The surface covered by this antibody Fv is largely acidic, running from a β-sheet across its edge to a neighbouring helix and loops. It belongs to an HMA domain-containing protein from Coriobacteriales.

Target sequence: MKYIIKTEGLMCGHCDASVETELLKVAGVTDADADHETQTVEVETSEAVDTNLLAQAVHAAGEKFHALSVTEA

Starting antibody: VH: QVQLVQSGAEVKKPGASVKVSCKASGYTFTDYYIHWVRQAPGQGLEWMGRIEPKDGDTKYAPRLQDRVTMTRDTSTSTVYMELSSLRSEDTAVYYCARSMKDFAMNYWGQGTTVTVSS VL: DVVMTQSPLSLPVTLGQPASISCKSSQSLDDSDNYNRLHWFQQRPGQSPRRLIYKTPVRSSGVPDRFSGSGSGTDFTLKISRVEAEDVGVYYCMQNLQGPDTFGQGTRLEIK

Predicted structure:
Amino acid sequence: MKYIIKTEGLMCGHCDASVETELLKVAGVTDADADHETQTVEVETSEAVDTNLLAQAVHAAGEKFHALSVTEA
Amino acid sequence: QVQLVQSGAEVKKPGASVKVSCKASGYTFTDYYIHWVRQAPGQGLEWMGRIEPKDGDTKYAPRLQDRVTMTRDTSTSTVYMELSSLRSEDTAVYYCARSMKDFAMNYWGQGTTVTVSS
Amino acid sequence: DVVMTQSPLSLPVTLGQPASISCKSSQSLDDSDNYNRLHWFQQRPGQSPRRLIYKTPVRSSGVPDRFSGSGSGTDFTLKISRVEAEDVGVYYCMQNLQGPDTFGQGTRLEIK
Repeated sequence: MKYIIKTEGLMCGHCDASVETELLKVAGVTDADADHETQTVEVETSEAVDTNLLAQAVHAAGEKFHALSVTEA
Repeated sequence: QVQLVQSGAEVKKPGASVKVSCKASGYTFTDYYIHWVRQAPGQGLEWMGRIEPKDGDTKYAPRLQDRVTMTRDTSTSTVYMELSSLRSEDTAVYYCARSMKDFAMNYWGQGTTVTVSS
Repeated sequence: DVVMTQSPLSLPVTLGQPASISCKSSQSLDDSDNYNRLHWFQQRPGQSPRRLIYKTPVRSSGVPDRFSGSGSGTDFTLKISRVEAEDVGVYYCMQNLQGPDTFGQGTRLEIK
């Protein structure tokens, strides 16, 4: 399955990597691509994942990072 | 499960063409790029190009752009790589690999051995 | 083209000991704020390549935490904290910041 996260507060490649690292800790997440230039994160999963857990992973990656929406693509 | 299953081994003569297929399953075919990477015997990896299956947009390595063509068939979730004017130096294992947009390849096919000999 | 140079090309290691592989690019892989376009692949004997680490430090799903990537600019390093028998194979760095995508020559890791 694929999810799209709209974010706020990602400023550089370090931010992108931090978000990707936290998302990959969520059970079922198989790949993650964060892009600070578009404030968009693409997430691939092996099964349906609670979108609140995906949002929490974004927030966990940095104090200034926010998940504005999480949608199934 | 994401799978990329490639067509079988090929033996070709110099000057011929080869067309290798890569059938994708376990995901939405049009949402991900497919790359082709080859590996000559005992050598490293060489990126050949990639295709975006959604619209068929391609980007090729400059060294190969005059000889390589990548196409797709969305109805069968299959990508094709055709290499023309074959030389013995084209003897290699050819891999297809999937990536998210502008990303490093995360799933690879099993490889297709192409042998070019007189 | 961006040339990726790995060292060493051959790396014999004793089981349980650390290993370190260097990858240097002919151009900076930093682009303003987007310097993480350096990736590592593992190819075990007789197998297809496997993405190990992407965007410099991000471990792919299922990759043990004994693998770590670091670096910036032109200098990048893959480290294995304790080499295991299953780690035998060839390791490639790759960049995809500047087209075409390019790989290093590979580093063959072997057990002494």

Antibody residues are marked HC (heavy chain) or LC (light chain), and unmarked residues are the target's. Numbering is sequential along each chain. All structures and binding outcomes here are computed predictions, with nothing measured experimentally. Each candidate is compared with the parent sequence, the best design up to that point.

Is the LC p.Tyr35Leu + LC p.Lys55Arg candidate a poorer binder than the starting antibody? LC Tyr35 rests against and hydrogen-bonds to His14, while LC Lys55 forms salt bridges with Glu20 and Asp33 and bonds to the Ala34 backbone.

Yes, it is predicted to be far poorer, with no dependable binding pose. Leucine cannot supply tyrosine's hydrogen bond, and arginine may fit badly despite keeping the charge. Either could be responsible.

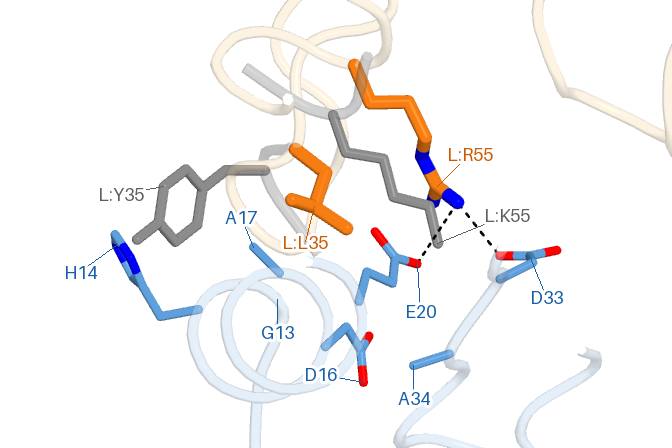
LC p.Tyr35Leu + LC p.Lys55Arg near target His14, Glu20 and Asp33, with old side chains gray, new ones orange and target residues blue. Throughout, dashed lines are the polar contacts of just the one model drawn; a bond that most other predictions lack is treated as absent in the text.

Where does HC p.Met100His + LC p.Asp33Ile land relative to the parent sequence? HC Met100 lies against Asp31 and Glu42; LC Asp33 touches His36 and shares a backbone hydrogen bond with Gly13.

Far below it in the prediction, which leaves the pose unresolved. Histidine may follow the sheet less easily than flexible methionine, or branched isoleucine may distort the light-chain loop.

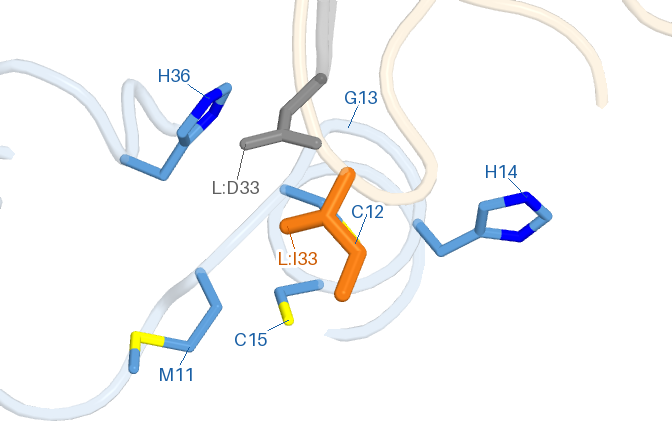
LC p.Asp33Ile overlaid on the earlier pose, near target Gly13 and His36.

Does the antibody bind worse after HC p.Tyr32Ser + LC p.Lys55Met? HC Tyr32 hydrogen-bonds to Glu44, and LC Lys55 links Glu20 and Asp33.

Yes, modelled binding is far worse, and no clear arrangement emerges. Serine is probably too short to reach Glu44, and uncharged methionine cannot form salt bridges.

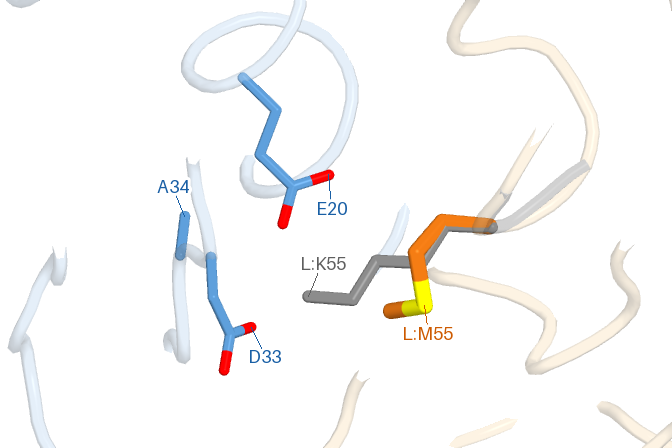
LC p.Lys55Met overlaid on the earlier pose, beside target Glu20, Asp33 and Ala34.

Is the HC p.Phe103Asn + LC p.Tyr54Phe candidate a weaker or stronger partner for the target? HC Phe103 covers the strand from Asp31 to Asp33, while framework residue LC Tyr54 touches Leu24 and hydrogen-bonds to the Ala32 backbone.

Much stronger, the prediction suggests, and both mutations carry forward. HC Asn103 hydrogen-bonds to Asp31, and LC Phe54 leans on Glu20 and Leu24. HC Met100 gains contact with Ala32, while LC Pro57 leaves Ala17. A small polar amide may suit the acidic strand better than a ring, though neither mutation can be credited alone.

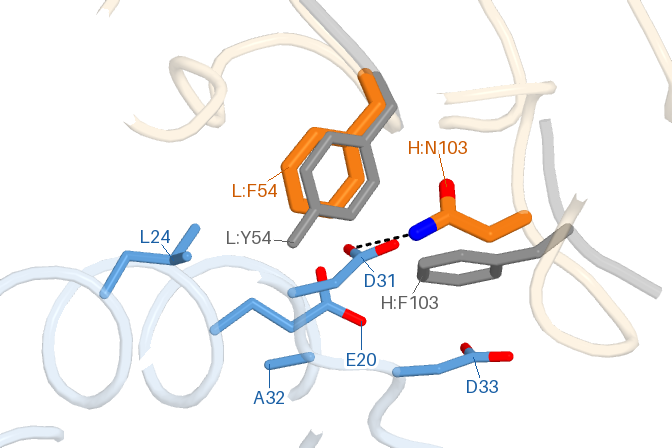
HC p.Phe103Asn + LC p.Tyr54Phe with target Glu20, Leu24 and Asp31 to Asp33.

Is HC p.Asn106Leu + HC p.Tyr107Arg harmful or helpful? In CDR-H3, HC Asn106 only grazes Asp31, and HC Tyr107 hardly reaches Thr30 and Glu44.

Helpful, by prediction, so this becomes the parent sequence. HC Leu106 settles against Asp31 and HC Arg107 forms a salt bridge with Glu44, although HC Tyr32 loses its packing there. Turning marginal contacts into substantial ones plausibly explains the gain.

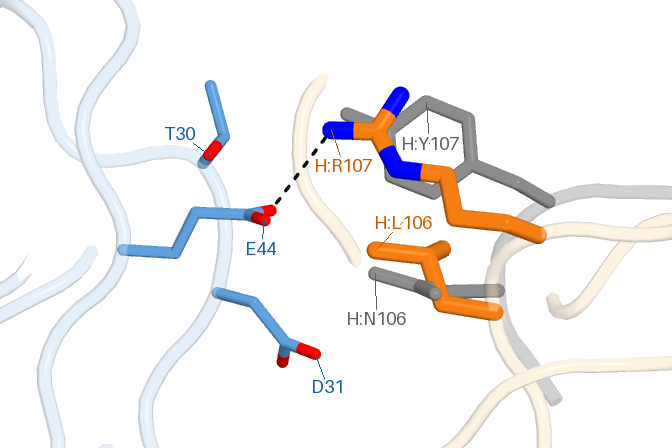
HC p.Asn106Leu + HC p.Tyr107Arg with target Thr30, Asp31 and Glu44.

Would you expect LC p.Ser32His + LC p.Val58Phe to destabilise the complex? LC Ser32 makes no lasting target contact, while LC Val58 sits against the helix at Ala17 and Glu20.

Yes, the complex is predicted to be greatly destabilised, and its geometry is uncertain. Phenylalanine may be too bulky beside the helix, though an indirect effect of the histidine remains possible.

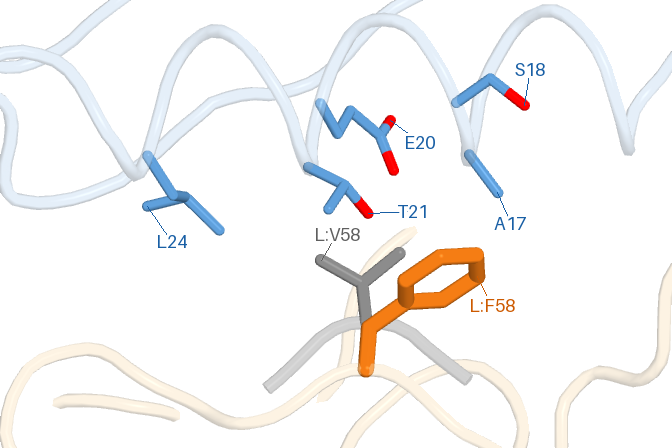
LC p.Val58Phe beside target Ala17, Glu20 and Thr21.

Is the LC p.Val58Lys + LC p.Ser61Gln candidate a poorer binder than the parent sequence? LC Val58 meets Ala17 and Glu20, and LC Ser61 touches Thr30.

Yes, it is computed to be poorer. LC Lys58 reaches Leu24 and pairs with Glu20, and LC Gln61 stays on Thr30. However, LC Phe54 and LC Lys55 lose their packing against Glu20, and LC Asp33 loses its bond to Gly13. The added salt bridge seems to come at its neighbours' expense.

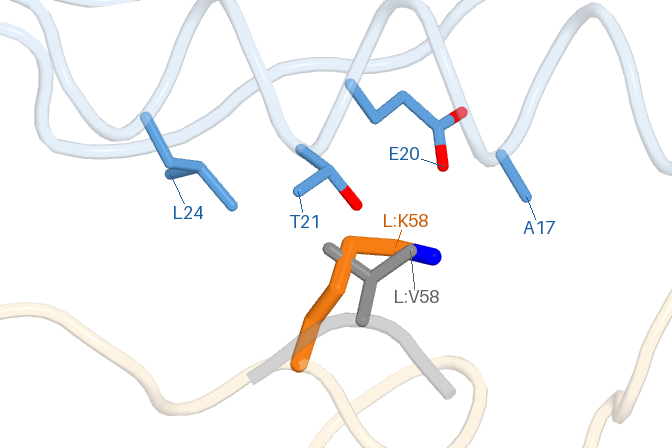
LC p.Val58Lys beside target Ala17, Glu20 and Leu24.

Where does HC p.Arg98Ile + LC p.Asn34Met land relative to the parent sequence? HC Arg98 forms a salt bridge with Glu44, whereas LC Asn34 merely brushes Gly13, His36 and Glu37.

Far below it, as modelled. Neither replacement keeps a consistent hold on the target. The lost charge pair is the likelier cause, although it is not tested separately.

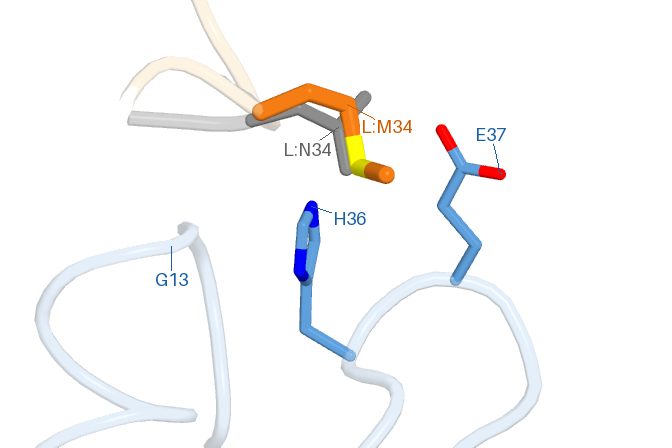
LC p.Asn34Met near target Gly13, His36 and Glu37.

Does the antibody bind worse after HC p.Met100Glu? The methionine now spans two strands, touching Asp31 to Asp33 and Glu42 to Glu44.

Yes, predicted binding is far worse, without a reliable pose. This single mutation brings a negative charge to a site lined by four acids, probably replacing snug packing with repulsion.

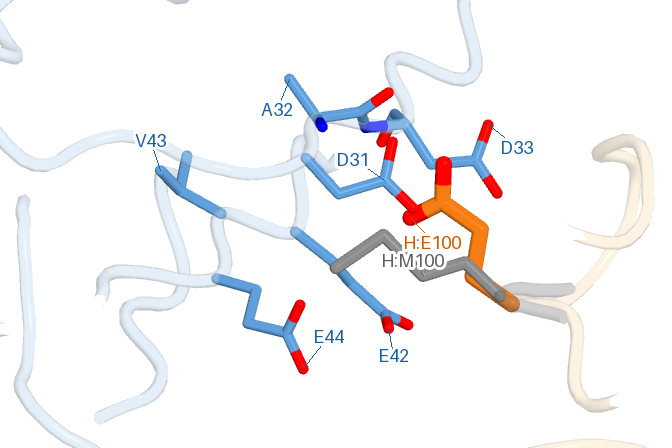
HC p.Met100Glu overlaid on the earlier pose, among target Asp31, Asp33, Glu42 and Glu44.

Is the HC p.Lys101Arg candidate a weaker or stronger partner? The lysine only skims Asp33 and Asp35.

Stronger, according to the model, and the mutation is kept. HC Arg101 forms salt bridges with Asp33 and Glu42 and hydrogen-bonds to the backbones of Asp33 and Thr40. Since the charge is unchanged, the benefit probably comes from arginine's broad guanidinium group, which can engage several acceptors at once.

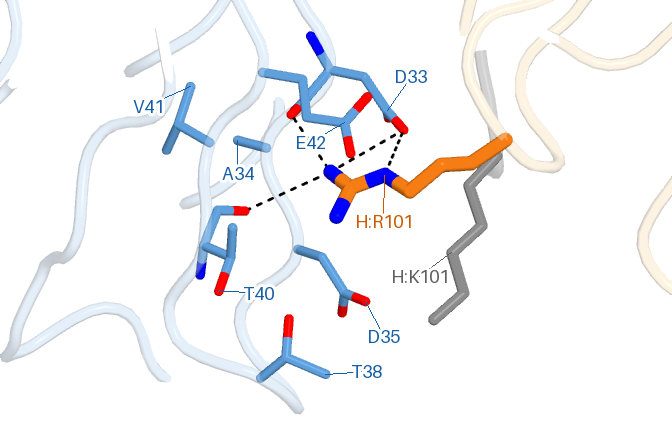
HC p.Lys101Arg with target Asp33, Asp35, Thr40 and Glu42.

Is HC p.Tyr32Arg + LC p.Val58His harmful or helpful? HC Tyr32 lies against Lys2 and hydrogen-bonds to Glu44, while LC Val58 contacts Ala17 and Glu20.

Very harmful, in a prediction that cannot place the antibody with certainty. Arginine may be repelled by Lys2, and histidine may crowd the helix, as suspected for the other large replacements of LC Val58.

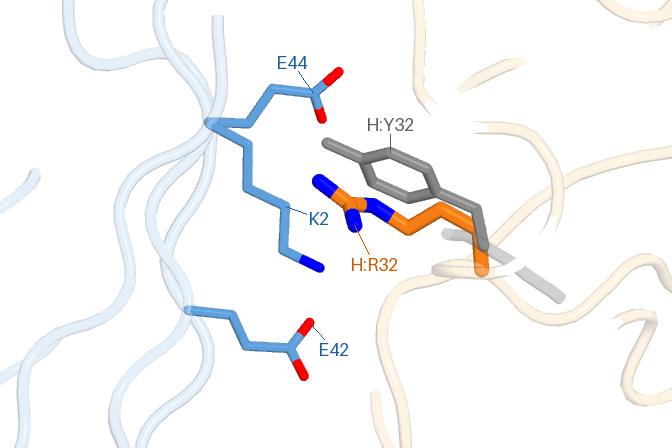
HC p.Tyr32Arg near target Lys2, Glu42 and Glu44.

Would you expect HC p.Asp31Tyr + HC p.Arg107Val to destabilise the complex? HC Asp31 touches Lys2 and bonds to it through its own backbone; HC Arg107 pairs with Glu44.

No, predicted stability stays about the same, and the parent sequence is retained. HC Tyr31 keeps the Lys2 contacts and adds Ala73. HC Val107 has no regular partner, HC Tyr32 shifts its packing to Glu44, and HC Arg101 loses its bonds to Asp33. Either the lost salt bridges are dispensable or the new contacts offset them.

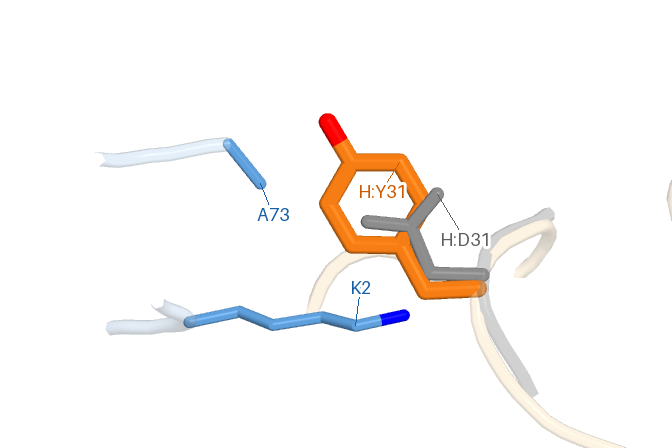
HC p.Asp31Tyr with target Lys2 and Ala73.

Is the HC p.Leu106Asp + HC p.Arg107Tyr candidate a poorer binder than the parent sequence? HC Leu106 rests on Asp31, and HC Arg107 bridges to Glu44.

Yes, far poorer in the model. HC Asp106 sits close to the like-charged Asp31, HC Tyr107 makes no persistent contact, and packing around Lys2 is lost. Because the previous candidate tolerates losing HC Arg107, repulsion at Asp31 is the leading suspect.

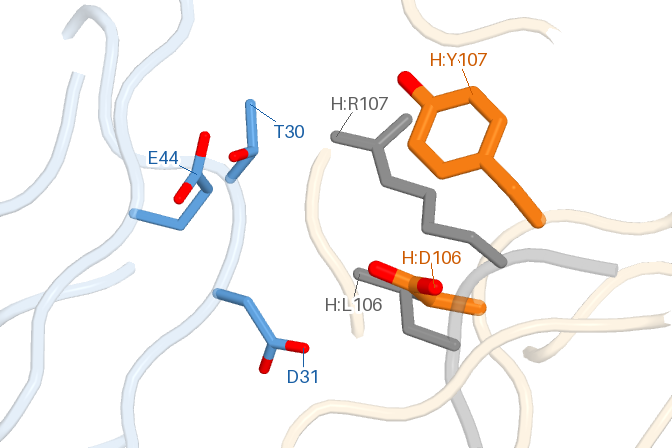
HC p.Leu106Asp + HC p.Arg107Tyr with target Thr30, Asp31 and Glu44.

Where does LC p.Phe54Arg + LC p.Ser61Asp land relative to the parent sequence? LC Phe54 covers Glu20 and Leu24, and LC Ser61 meets Thr30.

Far below it by prediction, with no trustworthy pose. Arginine is probably a poor match for nonpolar Leu24, and aspartate adds negative charge facing an already acidic surface.

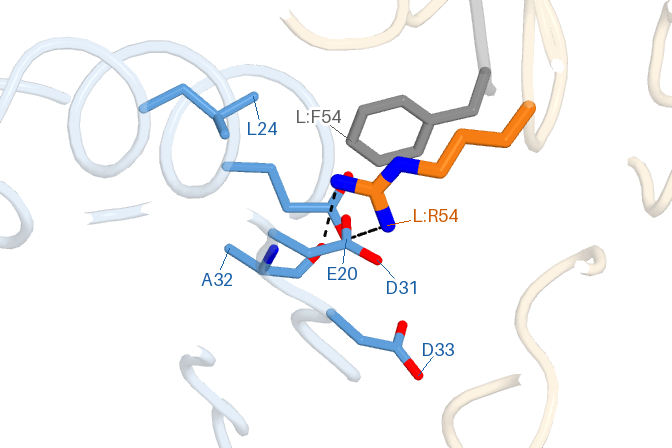
LC p.Phe54Arg near target Glu20, Leu24 and Asp31.

Does the antibody bind worse after HC p.Met100Lys + LC p.Ser61Gln? HC Met100 lies across Asp31 to Asp33, Glu42 and Val43, while LC Ser61 touches Thr30.

Yes, computed binding is far worse. LC Gln61 still meets Thr30. HC Lys100 gains a salt bridge with Glu42 but approaches the positive Lys2, against which HC Asp31 and HC Tyr32 no longer pack. The site may need a neutral side chain, although the glutamine, present in another poorer candidate, could share the blame.

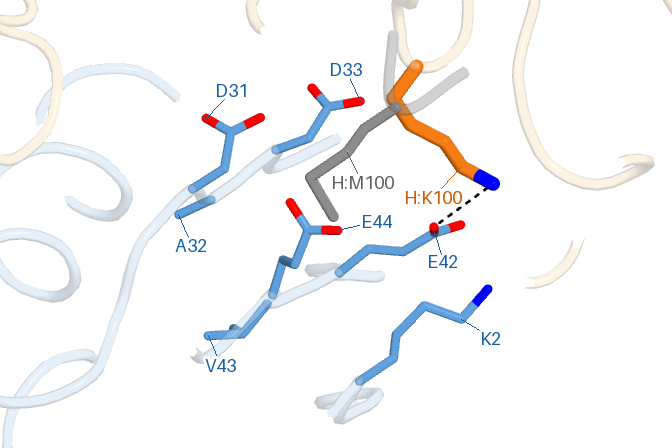
HC p.Met100Lys among target Lys2, Asp31, Asp33 and Glu42.

Is the HC p.Arg101Glu + LC p.Phe54Leu candidate a weaker or stronger partner? HC Arg101 ties together Asp33, Thr40 and Glu42, and LC Phe54 leans on Glu20 and Leu24.

Much weaker, the prediction indicates, and the pose is unsettled. Glutamate presumably repels the acids that arginine attracts, while leucine may cover the helix less fully. Neither mutation is kept.

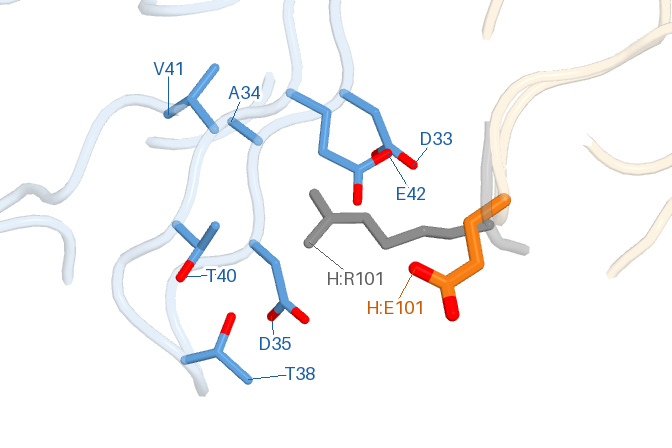
HC p.Arg101Glu with target Asp33, Asp35, Thr40 and Glu42.

The best design overall carries HC p.Lys101Arg + HC p.Phe103Asn + HC p.Asn106Leu + HC p.Tyr107Arg + LC p.Tyr54Phe and is predicted to bind far better than the starting antibody.

Final antibody: VH: QVQLVQSGAEVKKPGASVKVSCKASGYTFTDYYIHWVRQAPGQGLEWMGRIEPKDGDTKYAPRLQDRVTMTRDTSTSTVYMELSSLRSEDTAVYYCARSMRDNAMLRWGQGTTVTVSS VL: DVVMTQSPLSLPVTLGQPASISCKSSQSLDDSDNYNRLHWFQQRPGQSPRRLIFKTPVRSSGVPDRFSGSGSGTDFTLKISRVEAEDVGVYYCMQNLQGPDTFGQGTRLEIK

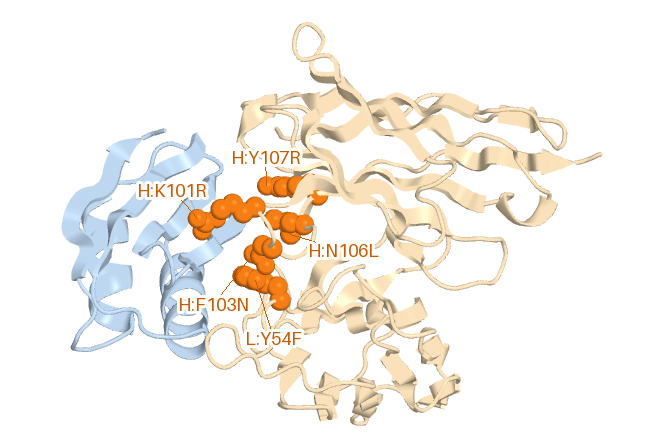
The whole final complex, with the target pale blue, the antibody pale orange and side chains that differ from the start as orange spheres.

The predictions favor positive charges placed precisely against the target's acids: HC Arg101 at Asp33 and Glu42, HC Arg98 at Glu44, and LC Lys55 between Glu20 and Asp33. LC Arg51 pairs with Asp31 but is never varied, and HC Arg107 may be replaceable. Between these charges, the preferred residues are neutral: flexible HC Met100, nonpolar HC Leu106 and polar HC Asn103 on the sheet, HC Tyr32 bonding to Glu44, and aromatic LC Phe54 with compact LC Val58 on the helix. Most of these preferences are inferred from paired mutations.

The predictions argue against acids at HC positions 100, 101 and 106, bulky side chains at LC position 58, and new positive charges beside Lys2. Even on this acidic surface, an extra salt bridge appears to be a poor trade when it disturbs the packing around it.